The starting design was a 122-residue nanobody (VHH) set against a bacterial dinitrogenase iron-molybdenum cofactor biosynthesis domain-containing protein.

Target sequence, possibly a single domain: MYILLPMSSDDVSTSSLSKIDDAKIWTQVLVENGQLLEANHSSDRDGFSSLSECAVVIDDNEYVWPFMEQNMMVLVAHTQRNLEEIIEAYLFKELHELAY

Starting nanobody: EVQLVESGGGVVQPGGSLRLSCAASGFIFSEHGMYWYRQAAGIERELIASIRSDGITKYVDSVKGRFTISRDNSENTMYLQMNSLRAEDTGLYYCAALIGFTSGGVLARFYWGQGTLVTVSS

Backbone model:
């Protein structure tokens, strides 16, 4: 599954999940069979060669319409902020699916 | 180079115990989350437990209460204490670490050990 994240920085050691409108970079990760296989960055959320299937947003009130138009699942990370925390929560099915 | 080396696998009877170890090198162990996966024959590799750098642990339901993940940052070693073993626990056990960044971009990936075999049979 290709997962799209709005992030505060391209330096993962300091980067955190941001509001969509505050994103400095977009990170796309490939997770399959419980494994992280790829991580890529782009300043453009549509700048990836593979289509994203899921987006992770920082709160329930984010403007998610662009993701809905692409038939993406939307997950909410209420407490997780860095990439490791978000991927761990995804793998353990702890992220909240946003109904829309 | 990143290396993860598992040990402690073996053959045990149902209800028995094993303690697995994962010796890590080539990265700052204390700063990274560590993971245990297992692979039974004919099945995809599955996540079973994780431990964060701050010591927070998580388990899948099938191992909760039976398995305990731990780490010793002074020895760069992660452990899996497996109690009340069942035939369904048979498989190849892998340690993993989520590591990696490059300047100007992020390339985070799992690094894997070679695995240690656990066989639970009567």
């Amino acid at each position: 599954m290709y997962i799209l994240l709005p992030m505060s920085s391209d330096d993962v050691s300091t980067s955190s999940l941001s509001k969509i409108d505050d994103a400095k970079i977009w990170t796309q990760v490939l997770v399959e069979n419980g494994q992280l296989l790829e991580a890529n960055h782009s300043s453009d959320r549509d700048g990836f060669s593979s289509l994203s299937e899921c987006a992770v947003v920082i709160d329930d009130n984010e403007y998610v319409w662009p993701f809905m138009e692409q038939n993406m699942m939307v997950l909410v990370a209420h407490t997780q902020r860095n990439l490791e925390e978000i991927i761990e929560a995804y793998l353990f099915k702890e992220l909240h699916e946003l109904a829309y | 180079e990143v290396q993860l080396v598992e040990s402690g696998g073996g053959v045990v009877q149902p209800g028995g115990s094993l303690r697995l170890s994962c010796a890590a090198s080539g990265f700052i162990f204390s700063e990274h989350g560590m993971y245990w996966y297992r692979q039974a024959a004919g099945i995809e590799r599955e996540l079973i437990a994780s431990i964060r750098s701050d010591g927070i642990t998580k388990y899948v339901d099938s191992v909760k209460g039976r398995f305990t993940i731990s780490r010793d940052n002074s020895e760069n070693t992660m452990y899996l204490q497996m109690n009340s073993l069942r035939a369904e626990d048979t498989g190849l056990y892998y340690c993993a670490a989520l590591i990696g960044f490059t300047s100007g971009g992020v390339l985070a990936r799992f690094y894997w050990g070679q695995g240690t075999l656990v066989t639970v049979s009567s």

Every complex described here was modelled, and every binding outcome was predicted rather than measured. Numbering runs sequentially along each chain instead of following an antibody scheme.

The nanobody used its framework as well as its loops. CDR2 residues S50, R52 and K58 gathered around E88 on an acidic target helix, while framework L47 and V60 covered the hydrophobic patch formed by target L91 and F92. Binder Y37, E44, F110 and W112 lay along target N33 to Q35, and CDR3 reached across to target V12 and H41. Each trial mutated the best binder so far, which I'll call the current lead.

The first trial was G105R/L107V in CDR3, where G105 had grazed target H41 and L107 had grazed target A39. In this variant, the predicted interaction with the target was about the same. R105 still only brushed H41, and V107 made light contact with target A39 and N40. Neither seemed to gain a real foothold, and the starting design remained the current lead.

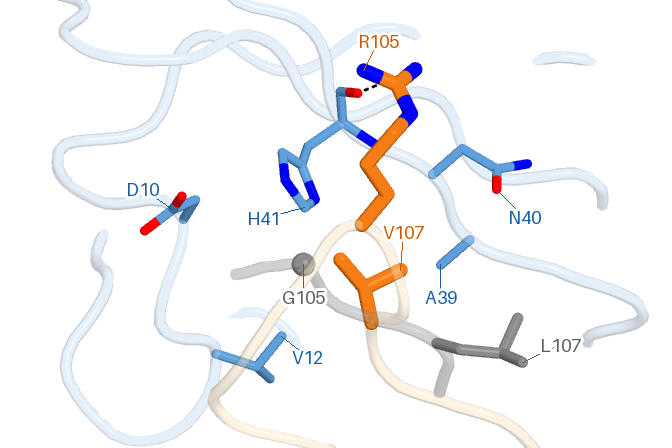
G105R/L107V near target D10, V12, A39, N40 and H41, with old side chains in gray, new ones in orange and target residues in blue. These views use one predicted model apiece and draw its polar contacts as dashes; the discussion ignores those that don't recur across predictions.

G100L/T102S changed two CDR3 residues that had no consistent contact with the target. Relative to the current lead, predicted binding improved greatly, and both mutations were carried forward. L100 settled against target V12, while S102 still had no stable partner. Binder L98 lost its contact with target L36, and binder V106 its backbone hydrogen bond to target H41. New hydrophobic burial by the leucine is a plausible explanation, but neither mutation was tested alone, so the credit belongs to the pair.

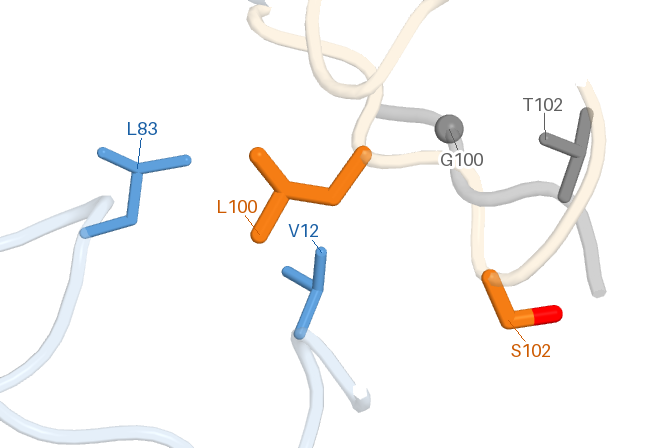
G100L/T102S with target V12 and L83.

Next came V106E, at a CDR3 valine that by then only skimmed target A39. Introduced into the current lead, it produced a gain in predicted binding and was kept. E106 made no lasting target contact, but binder L100 now also reached target L83. A charged side chain may have suited this exposed position and let the loop settle differently, though the evidence was indirect.

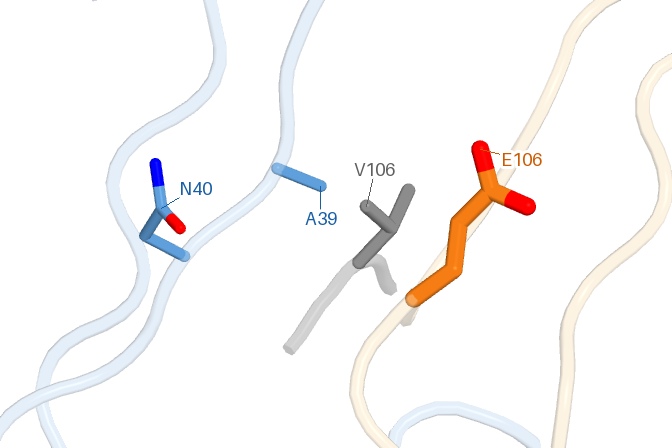
V106E with target A39 and N40.

S103G removed a CDR3 side chain that had no regular partner on the target. The mutation was expected to leave the complex about as strong as before, and it was not adopted. G103 also stayed clear of the target. A salt bridge appeared between binder R52 and target E85, apparently without net benefit.

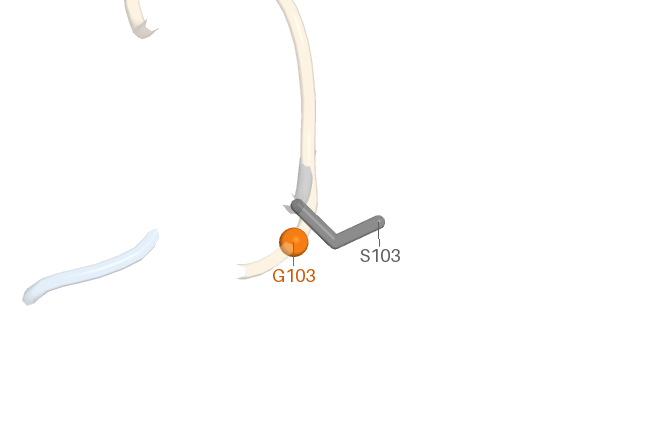
S103G, with no target residue near enough to be drawn.

S50P replaced the CDR2 serine that hydrogen-bonded to target E88 and rested against target F92. By prediction, it made the nanobody a far looser binder than the current lead. P50 touched both residues but had no hydroxyl to offer E88. Binder L98 and L100 also came away from target I87 and L83, respectively. The missing hydrogen bond probably mattered, and proline's backbone constraints may have added to the cost.

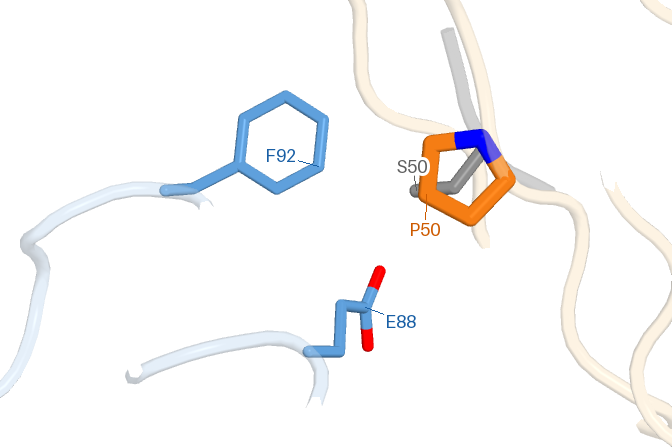
S50P with target E88 and F92.

S50T changed the same serine, with its bond to target E88 and its contact with F92. In this variant, the modelled interaction was weakened, so serine stayed. T50 lay against both target residues, yet the hydrogen bond was absent even though threonine has a hydroxyl. Its extra methyl group may have forced that hydroxyl out of position. Together, the two substitutions suggested that filling this space could not replace the bond.

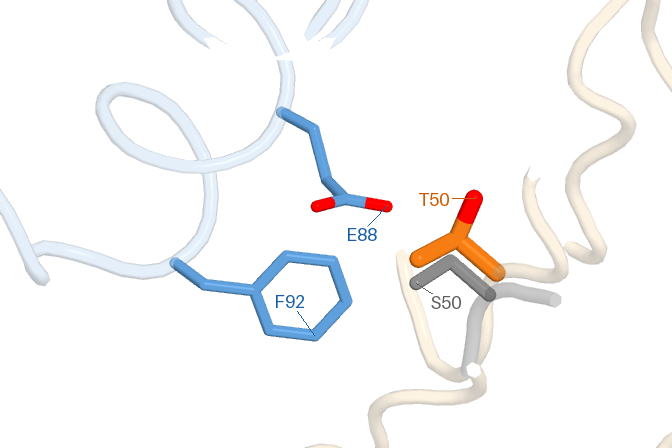
S50T with target E88 and F92.

Y35R altered a CDR1 tyrosine in only light contact with target E84 and E88. Against the current lead, computed binding deteriorated, and the mutation was dropped. R35 did form salt bridges with both glutamates. Charged groups must shed water to pair up at an interface, and that cost, along with the loss of the aromatic ring, may have outweighed the attraction.

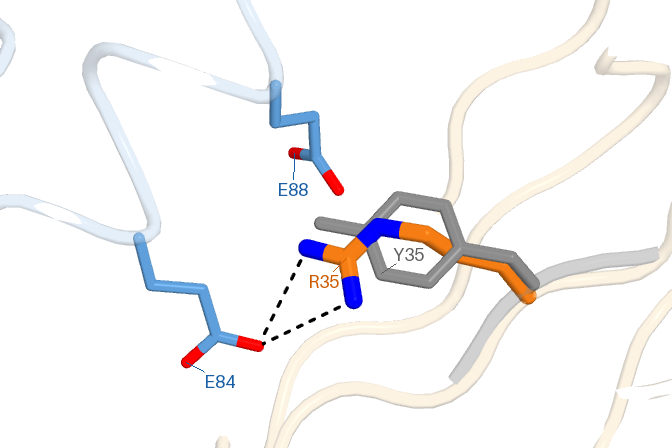
Y35R with target E84 and E88.

R52N shortened a CDR2 residue that leaned on target E88. It produced essentially no net change in predicted binding, and the current lead kept its arginine. N52 only just reached E88. Losing both the charge and most of the contact at so little cost suggested that R52 contributed less than its location implied.

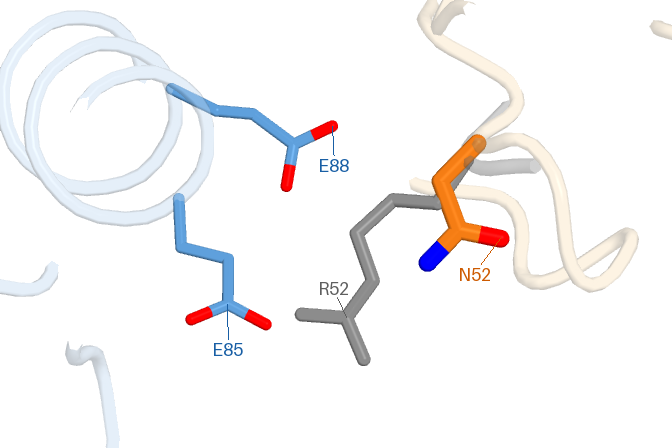
R52N with target E85 and E88.

E31R/F110E combined mutations in CDR1 and CDR3. E31 had been at the fringe of target E84, and F110 sat against target L36. The pair was expected to weaken the complex severely and was discarded. R31 found no stable partner, while E110 traded the ring's packing for a hydrogen bond to the L36 backbone. Putting a charge beside that leucine was a possible cause, although this trial could not separate the two mutations.

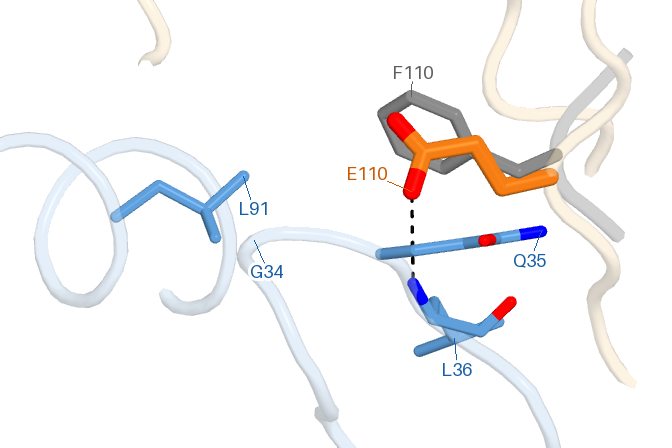
F110E with target G34, Q35, L36 and L91.

K58R/L100Y changed two interface residues. In CDR2, K58 lay against target F92 and formed salt bridges with target E88 and E94, while in CDR3, L100 contacted target S13 and L83. The prediction was for a much looser binder, so neither mutation was kept. R58 retained the lysine's partners. Y100 touched target V12, L83 and E84 and hydrogen-bonded to the E84 backbone, and binder L107 gained a contact with target T27 and a backbone bond to target A39. These contacts did not explain the loss, and either larger side chain could have been responsible.

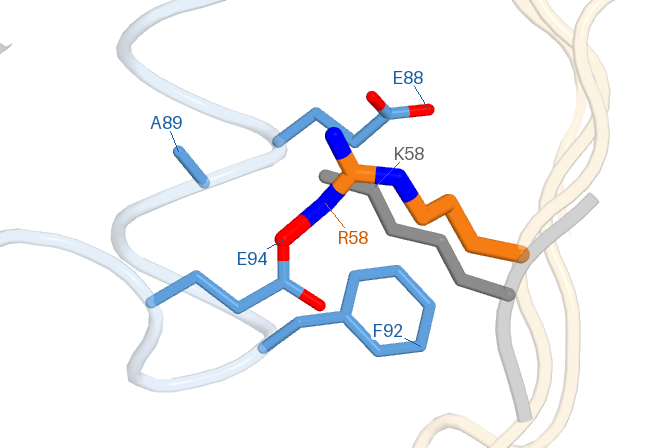
K58R with target E88, A89, F92 and E94.

L98Y enlarged the CDR3 leucine nestled against target L36 and I87. In this variant, the predicted interaction was greatly weakened, and leucine was retained. Y98 kept those neighbors and added target L83 and E84. My reading is that a bulky ring with a polar tip fitted poorly in a site suited to leucine, however much of the target it touched.

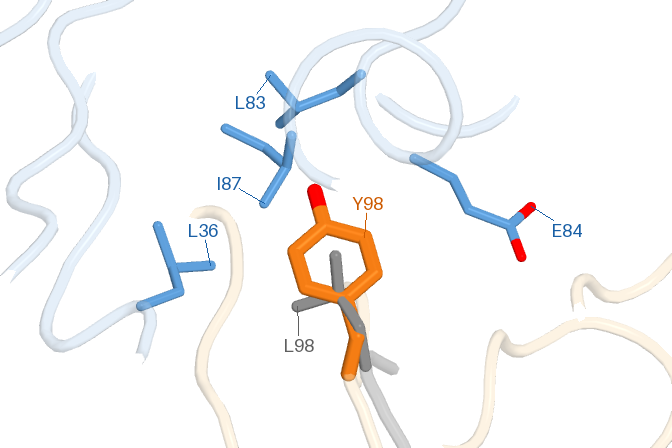
L98Y with target L36, L83, E84 and I87.

F110D changed only the CDR3 phenylalanine resting on target L36. Relative to the current lead, modelled binding deteriorated sharply, and the mutation was set aside. D110 still contacted L36 and hydrogen-bonded to its backbone, while binder W112 lost a hydrogen bond to target Q35. The new polar bond was apparently poor compensation for a large hydrophobic surface.

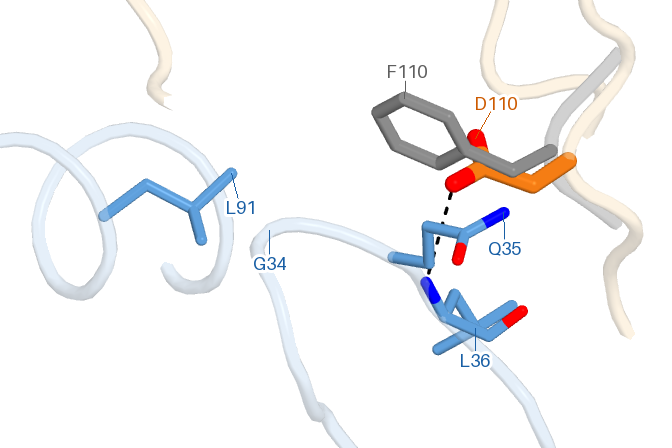
F110D with target G34, Q35, L36 and L91.

F110V put a small hydrophobic residue in place of the same ring beside target L36. It produced a large loss in predicted binding, so F110 stayed. V110 still touched L36, and binder E44 gained a hydrogen bond to target N33, but binder L100 lost target L83 and W112 lost its bond to target Q35. Since valine is uncharged, charge alone could not account for the results at this position. The size and shape of the ring probably mattered.

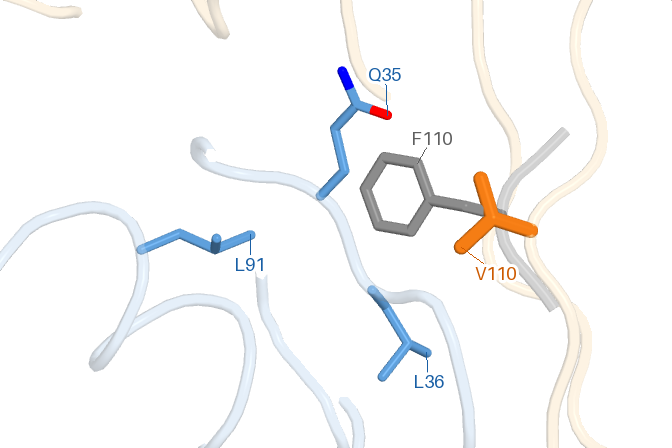
F110V with target Q35, L36 and L91.

R109F changed the neighboring CDR3 arginine, which made glancing contact with target L36. It was expected to weaken the complex and was not taken forward. F109 merely brushed target L36 and L37. Binder S53 gained a backbone hydrogen bond to target E84, and W112 again lost its bond to target Q35. The contacts offered no clear cause, though a largely unburied hydrophobic ring could have been unfavorable.

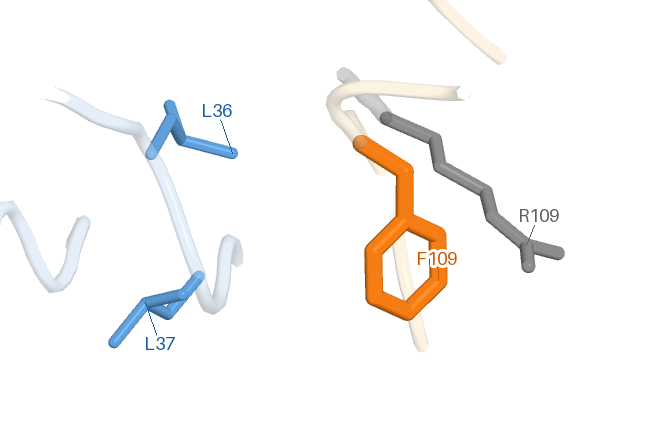
R109F with target L36 and L37.

Y35G removed the CDR1 ring at the edge of target E84 and E88. It was predicted to make the nanobody a far looser binder, and the tyrosine remained. G35 had no persistent target contact. Taken with Y35R, this suggested that the tyrosine filled space or supported nearby binder residues, a role its light target contacts concealed.

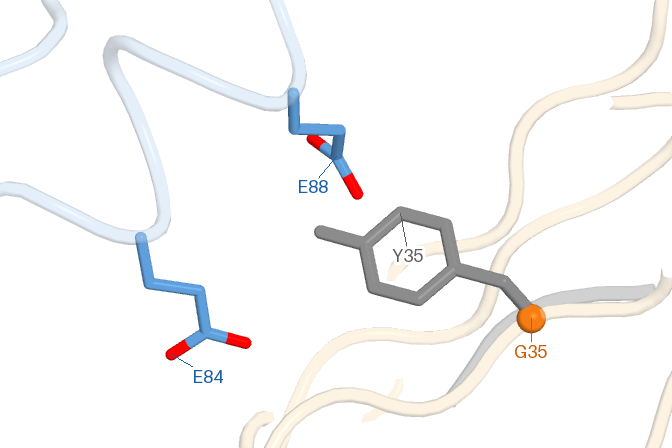
Y35G with target E84 and E88.

L107A trimmed a CDR3 leucine that, in the current lead, lay against target V12, A39, N40 and H41. In this variant, the predicted interaction was strengthened, and the mutation was kept. A107 gave up V12, held the other contacts and formed a backbone-to-backbone hydrogen bond with A39. Binder Y35 gained contact with target L91, and binder Y37 and R45 with target Q35. The small side chain may have let the loop approach the target strand more closely. Valine had brought no such gain, but it is branched and was tested alongside G105R in the starting design. Binder W112 lost its bond to target Q35 here too, so that bond was unlikely to explain the earlier losses by itself.

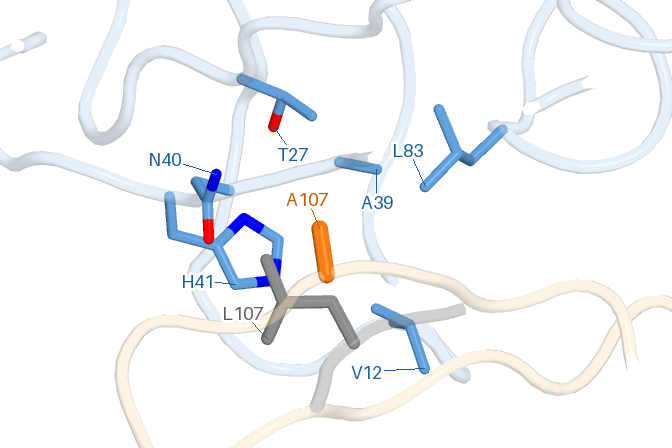
L107A with target V12, T27, A39, N40, H41 and L83.

The best design overall was G100L/T102S/V106E/L107A. It was predicted to bind far better than the starting nanobody, and its interface was modelled with confidence.

Final sequence: EVQLVESGGGVVQPGGSLRLSCAASGFIFSEHGMYWYRQAAGIERELIASIRSDGITKYVDSVKGRFTISRDNSENTMYLQMNSLRAEDTGLYYCAALILFSSGGEAARFYWGQGTLVTVSS

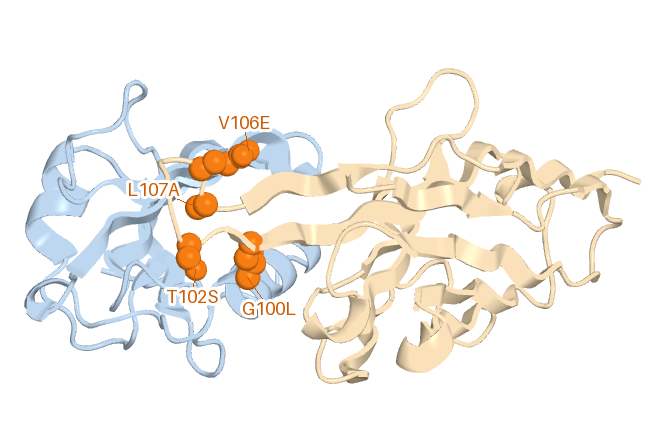
The whole final complex, with the target in pale blue, the binder in pale orange and side chains that differ from the start as orange spheres.

For this target, the predictions favor keeping a closely fitted core: serine at binder position 50 to hydrogen-bond with target E88, leucine at 98 against target I87, phenylalanine at 110 over target L36, and tyrosine at 35 beside the helix. Binder L47 and V60 covered the target's L91/F92 patch, and K58 paired with target E88 and E94, although their individual contributions were never isolated.

The predicted gains all came from CDR3. They favor leucine at 100, against target V12 and L83, together with serine at 102, which in the final model hydrogen-bonded to target D11 and the V12 backbone. They also favor glutamate over valine at 106, off the contact surface, and a small residue at 107, where the backbone can pair with the target strand. They argue against proline or threonine at 50, tyrosine at 98, phenylalanine at 109, small or acidic residues at 110, and giving up the ring at 35. Even beside this acidic helix, extra salt bridges did not reliably improve predicted binding, and side-chain fit appeared to matter more.